The target is large ribosomal subunit protein eL30B.

Target sequence: MSAAPTTAPVAAVSKKGKKSGDTINSKLALTMKSGKYVLGYKSTLKTLRSGKAKLILIAANAPPLRKSELEYYAMLSRCSVHHYSGNNIDLGTACGKLFRVGVLAVIDAGDSDILAA

Starting minibinder sequence: SLLEERLEFVEEAFEVMEDARELFQELYREYPDDPVLRELFRRQDEAFRELRRRVREFERTLSDESYRRFLRAFEELKRINDRILEEFKKRQ

All structures and binding outcomes here are computed predictions, not measurements.

The first variant is E12Q+L85V. In the starting binder, E12 forms a salt bridge with target R78, and L85 rests against target E69, Y72 and Y73. The variant is predicted to bind less strongly than the starting design, which remains the current lead. It has no reliable bound pose. Valine may be too short to span leucine's patch, but the two changes cannot be separated.

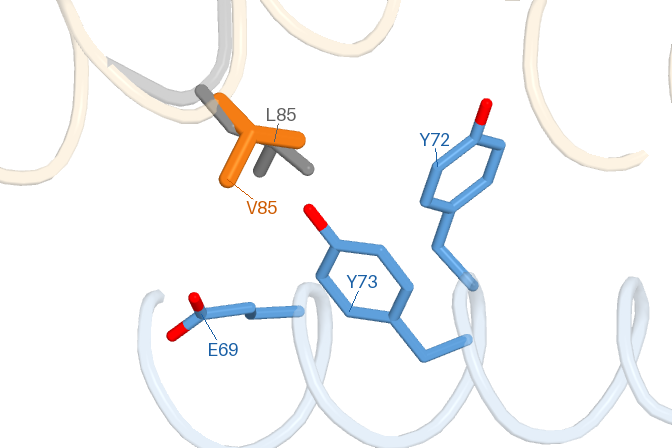
L85V overlaid on the earlier pose, with the old side chain gray, the new one orange, and target E69, Y72 and Y73 blue. Dashes in these pictures mark polar contacts in a single prediction; the description keeps to bonds found in a majority of the models.

E12A+F74L replaces the same glutamate and a phenylalanine that only grazes target L76. The computed binding verdict: worsened. The binder cannot be placed with confidence, so there are no new contacts to explain the loss.

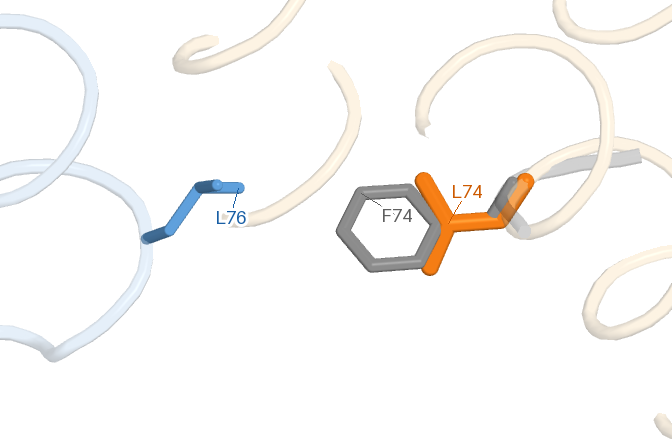
F74L overlaid on the earlier pose, beside target L76.

V16Y+D82L changes a valine lying against target M75 and L76 and an aspartate hydrogen-bonded to target Y73. Compared with the current lead, this binder shows a loss of predicted affinity, and its pose is uncertain. Tyrosine may crowd the valine's space, and leucine cannot make the hydrogen bond; either could contribute.

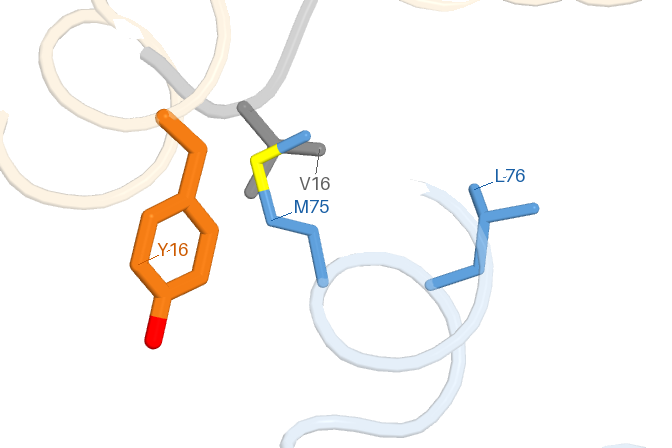
V16Y with target M75 and L76.

K89Y changes a lysine in binder helix 3 that touches target L65 and forms a salt bridge with target E69. What it produces is tighter modelled binding, and the variant becomes the current lead. Y89 keeps the contact with target L65 and both packs against and hydrogen-bonds to target E69. Elsewhere, binder N81 gains a hydrogen bond to target Y72, and binder E12 adds packing against target R78. The ring probably offers more contact surface while its hydroxyl preserves a polar link.

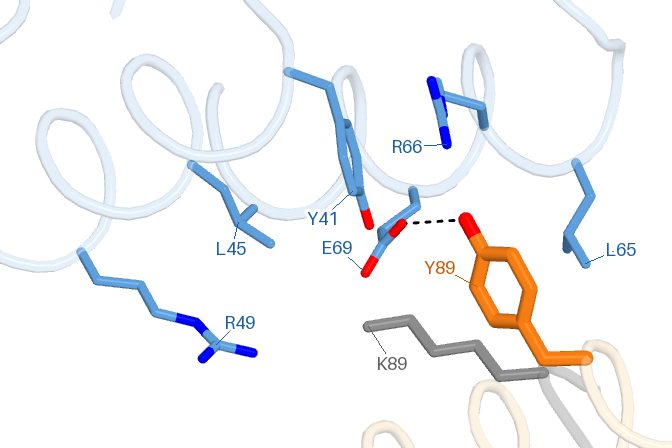
K89Y among target residues including Y41, L65 and E69.

In F24A+L37F, the phenylalanine being replaced sits against target Y72, while L37, in binder helix 2, has no consistent target contact. The variant is expected to bind far less strongly than the current lead. No dependable pose emerges. Losing the contact between aromatic rings is a plausible cause, although added bulk at position 37 could also disturb the binder's fold.

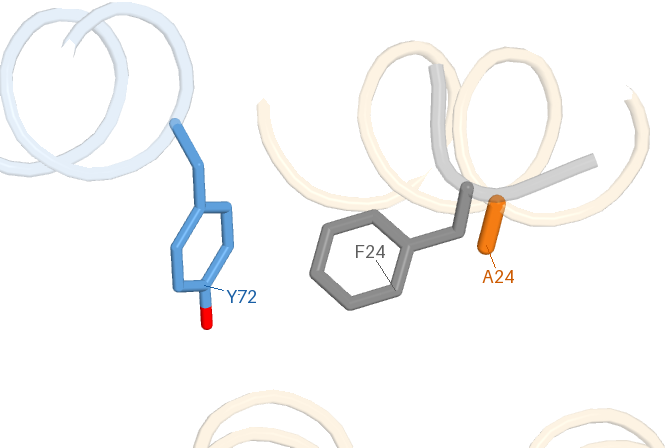
F24A overlaid on the earlier pose, beside target Y72.

L27W+N81M alters a leucine touching target L65 and S68 and an asparagine that both touches and hydrogen-bonds to target Y72. The predicted binding verdict: greatly worsened. The pose is unresolved. Tryptophan may be too large for the site, and methionine gives up the amide's hydrogen bond, but neither effect is isolated.

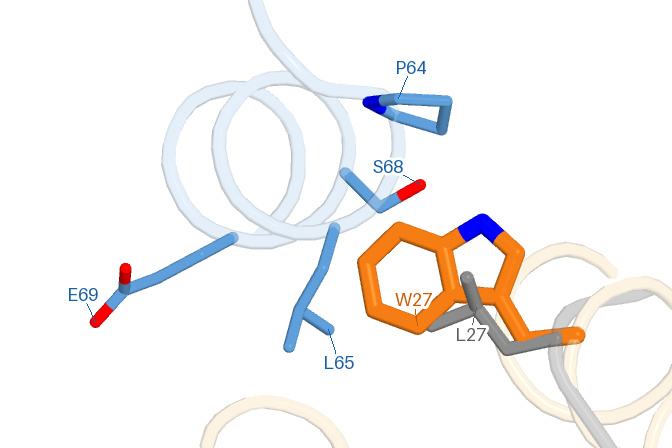
L27W overlaid on the earlier pose, with target P64, L65, S68 and E69.

N81K+D82M changes neighbors in binder helix 3 that hydrogen-bond to target Y72 and Y73, respectively. Against the current lead, the variant shows a large loss of computed affinity and no trustworthy placement. Short polar side chains may suit these tyrosines better than long, flexible ones.

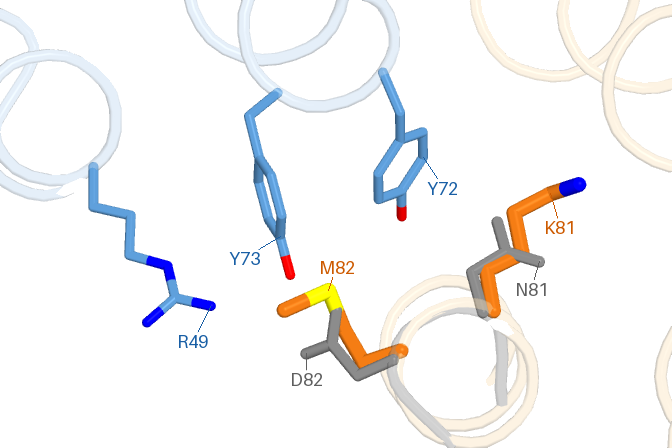
N81K+D82M overlaid on the earlier pose, with target R49, Y72 and Y73.

F9I+F88V replaces two binder phenylalanines: F9 just brushes target R78, and F88 leans on target L65. The pair produces much weaker predicted binding, without a settled pose. Both replacements are smaller and β-branched, which could cost packing or helix stability.

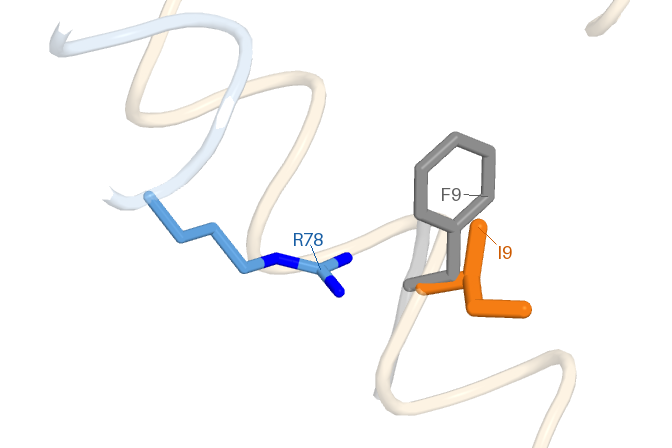
F9I overlaid on the earlier pose, near target R78.

L23I+L51F changes a helix 1 leucine that contacts target S68 and Y72 and a helix 2 leucine with no lasting target contact. In the prediction, this variant seems to bind far less strongly than the current lead. Its position on the target is uncertain, leaving open whether the altered branching at 23 or the extra bulk at 51 is responsible.

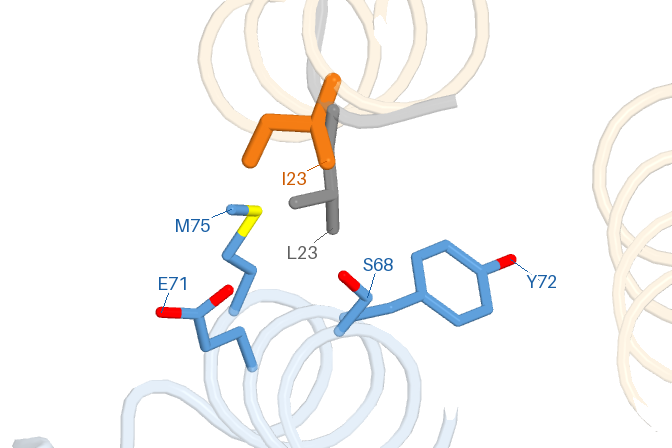
L23I overlaid on the earlier pose, with target S68, E71, Y72 and M75.

F24E+F88L replaces the binder rings that meet target Y72 and L65, respectively. The modelled binding verdict: sharply worsened, with no reliable pose. Both variants so far that remove the ring at 24 fare poorly, suggesting that target Y72 favors a large nonpolar partner, though each carries a second change.

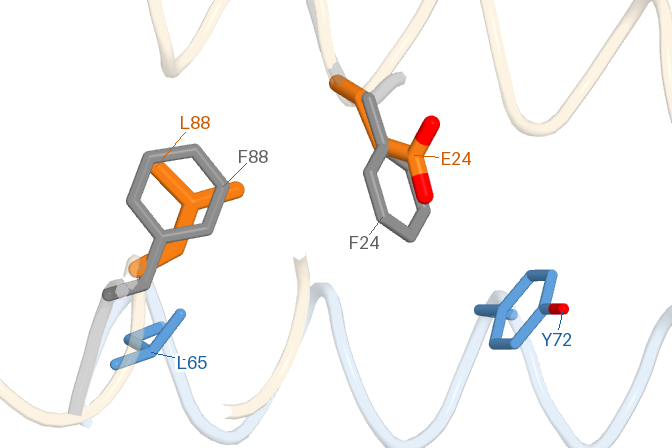
F24E+F88L overlaid on the earlier pose, with target L65 and Y72.

E12R+F88L changes the glutamate that touches and forms a salt bridge with target R78, along with the phenylalanine against target L65. Compared with the current lead, this binder shows a large gain in predicted affinity. It takes over as the lead, carrying E12R+F88L+K89Y. L88 retains the contact with target L65, and R12 lies against target R78 despite their like charges. Arginines can stack, but these contacts do not readily explain so large a gain, and neither change can claim it alone. The salt bridge is evidently dispensable here, and F24E now looks the likelier cause of the preceding loss.

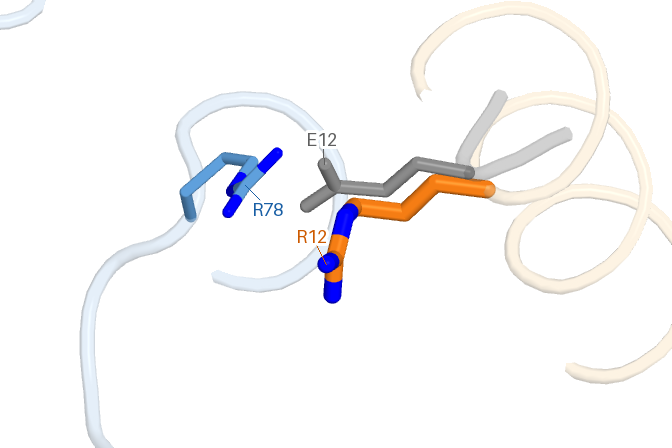
E12R beside target R78.

R12N+Y89K replaces the arginine next to target R78 and the tyrosine that now hydrogen-bonds to target Y41 and E69 while touching target L65 and E69. What it produces is weaker computed binding. N12 still touches target R78. K89 keeps the hydrogen bond to target Y41 and forms a salt bridge with target E69, but loses the tyrosine's packing. Reduced contact surface at either position may outweigh the more favorable charges.

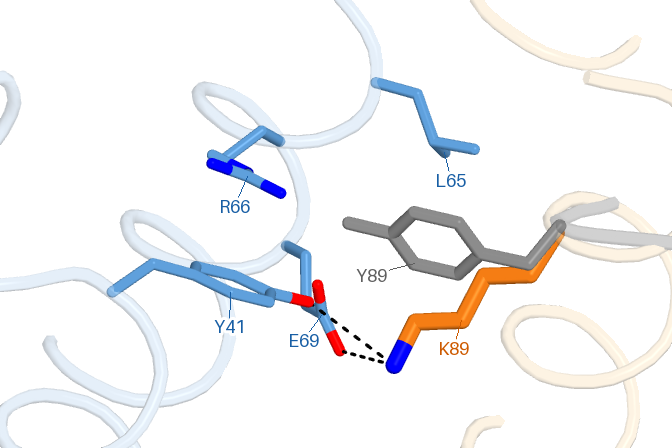
Y89K with target Y41, L65, R66 and E69.

F24Y+Y89M changes the phenylalanine against target Y72 and the tyrosine that meets target Y41, L65 and E69. The variant is predicted to bind far less strongly than the current lead and cannot be confidently placed. An added hydroxyl may fit poorly at 24, and methionine cannot reproduce the hydrogen bonds at 89.

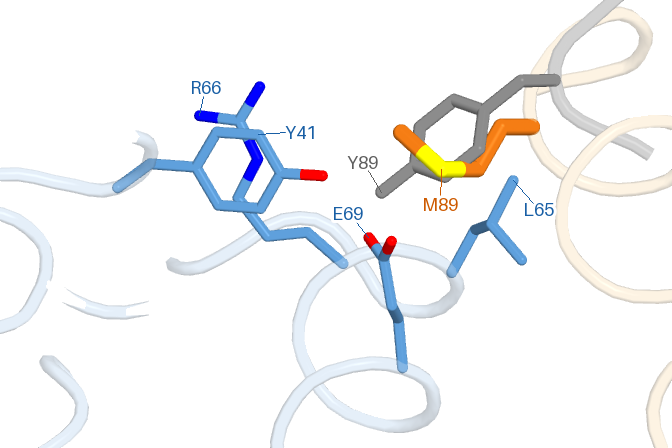
Y89M overlaid on the earlier pose, with target Y41, L65, R66 and E69.

D19R+Y89K replaces an aspartate in binder helix 1 that touches target M75, together with the same tyrosine beside target Y41, L65 and E69. The predicted binding verdict: improved. The current lead now carries E12R+D19R+F88L, with lysine restored at 89. R19 rests on target M75, while K89 hydrogen-bonds to target Y41, touches target L65 and forms a salt bridge with target E69. Binder L27 gains contact with target P64 and binder F74 with target L76, while binder L23 loses contact with target S68. Arginine's long aliphatic stem may suit methionine better than a short carboxylate does. Since tyrosine earlier outperformed lysine at 89, D19R is the likelier contributor, though it is not tested alone.

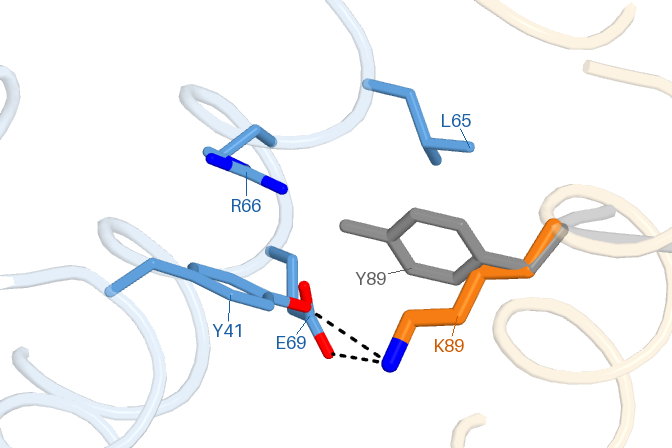
Y89K beside target Y41, L65, R66 and E69.

L23D+D82L changes a leucine now lying against target E71 and the aspartate hydrogen-bonded to target Y73. Relative to the current lead, the variant shows a loss of modelled affinity. D23 puts a negative charge close to target E71, and L82 only skims target Y73, although binder V16 gains contact with target Y72. Charge repulsion and the missing hydrogen bond are both plausible costs.

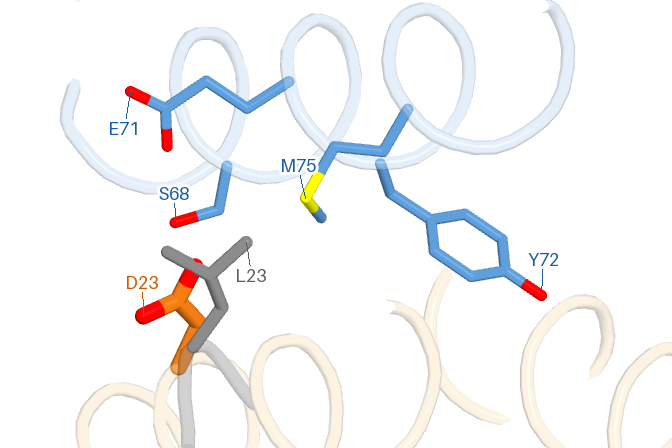
L23D with target S68, E71, Y72 and M75.

F9I alone changes a binder residue that has no consistent target contact in the current lead. It produces essentially unaltered predicted binding and is not carried forward. I9 makes no regular contact either. This tolerance points toward F88V as the cause of the loss with F9I+F88V, although the surrounding sequence has since changed.

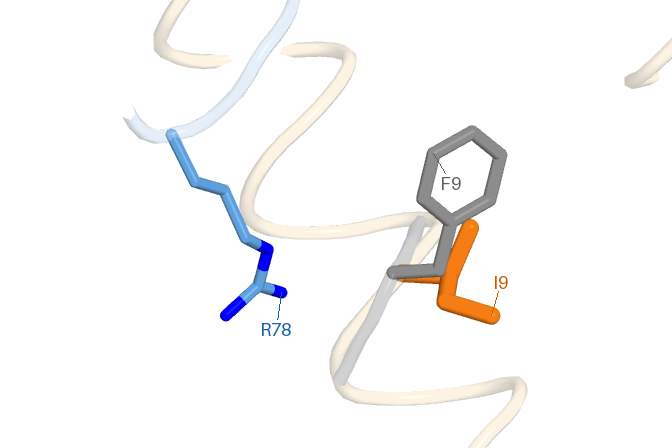
F9I near target R78.

The best design overall carries E12R+D19R+F88L. It has a confidently modelled interface and is predicted to bind far better than the starting design.

Final sequence: SLLEERLEFVERAFEVMERARELFQELYREYPDDPVLRELFRRQDEAFRELRRRVREFERTLSDESYRRFLRAFEELKRINDRILEELKKRQ

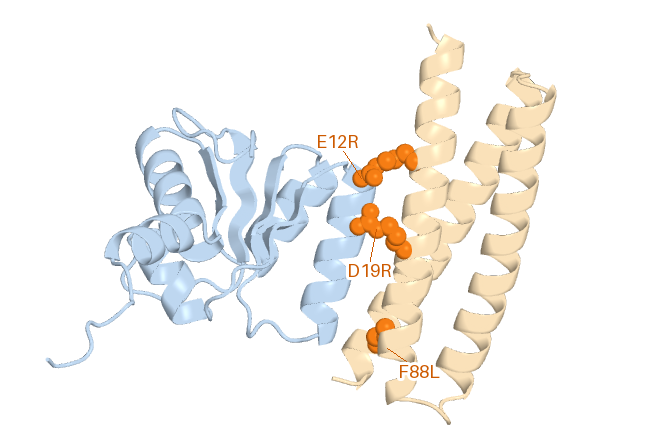
The final complex, with the target pale blue, the binder pale orange and the side chains changed by E12R+D19R+F88L as orange spheres.

The predictions favor a largely nonpolar face on binder helices 1 and 3, covering the target's helical stretch from P64 to L76. Binder A20, F24 and L85 gather around target Y72. Binder L27 and L88 cover target L65, while binder V16, F74 and K78 meet target L76. Short polar side chains at binder 81 and 82 supply hydrogen bonds to target Y72 and Y73, and either lysine or tyrosine at 89 can engage target Y41 and E69. Arginines at binder 12 and 19, near target R78 and M75, are favored in combination with leucine at 88.

The predictions argue against replacing binder F24, even with tyrosine, enlarging V16 or L27 to bulky aromatics, shortening 85 or 88 to valine, giving up the hydrogen bonds at 81 and 82, or placing an acid at 23 beside target E71. Each of these cautions comes from paired changes, so the cost of any single one remains an inference.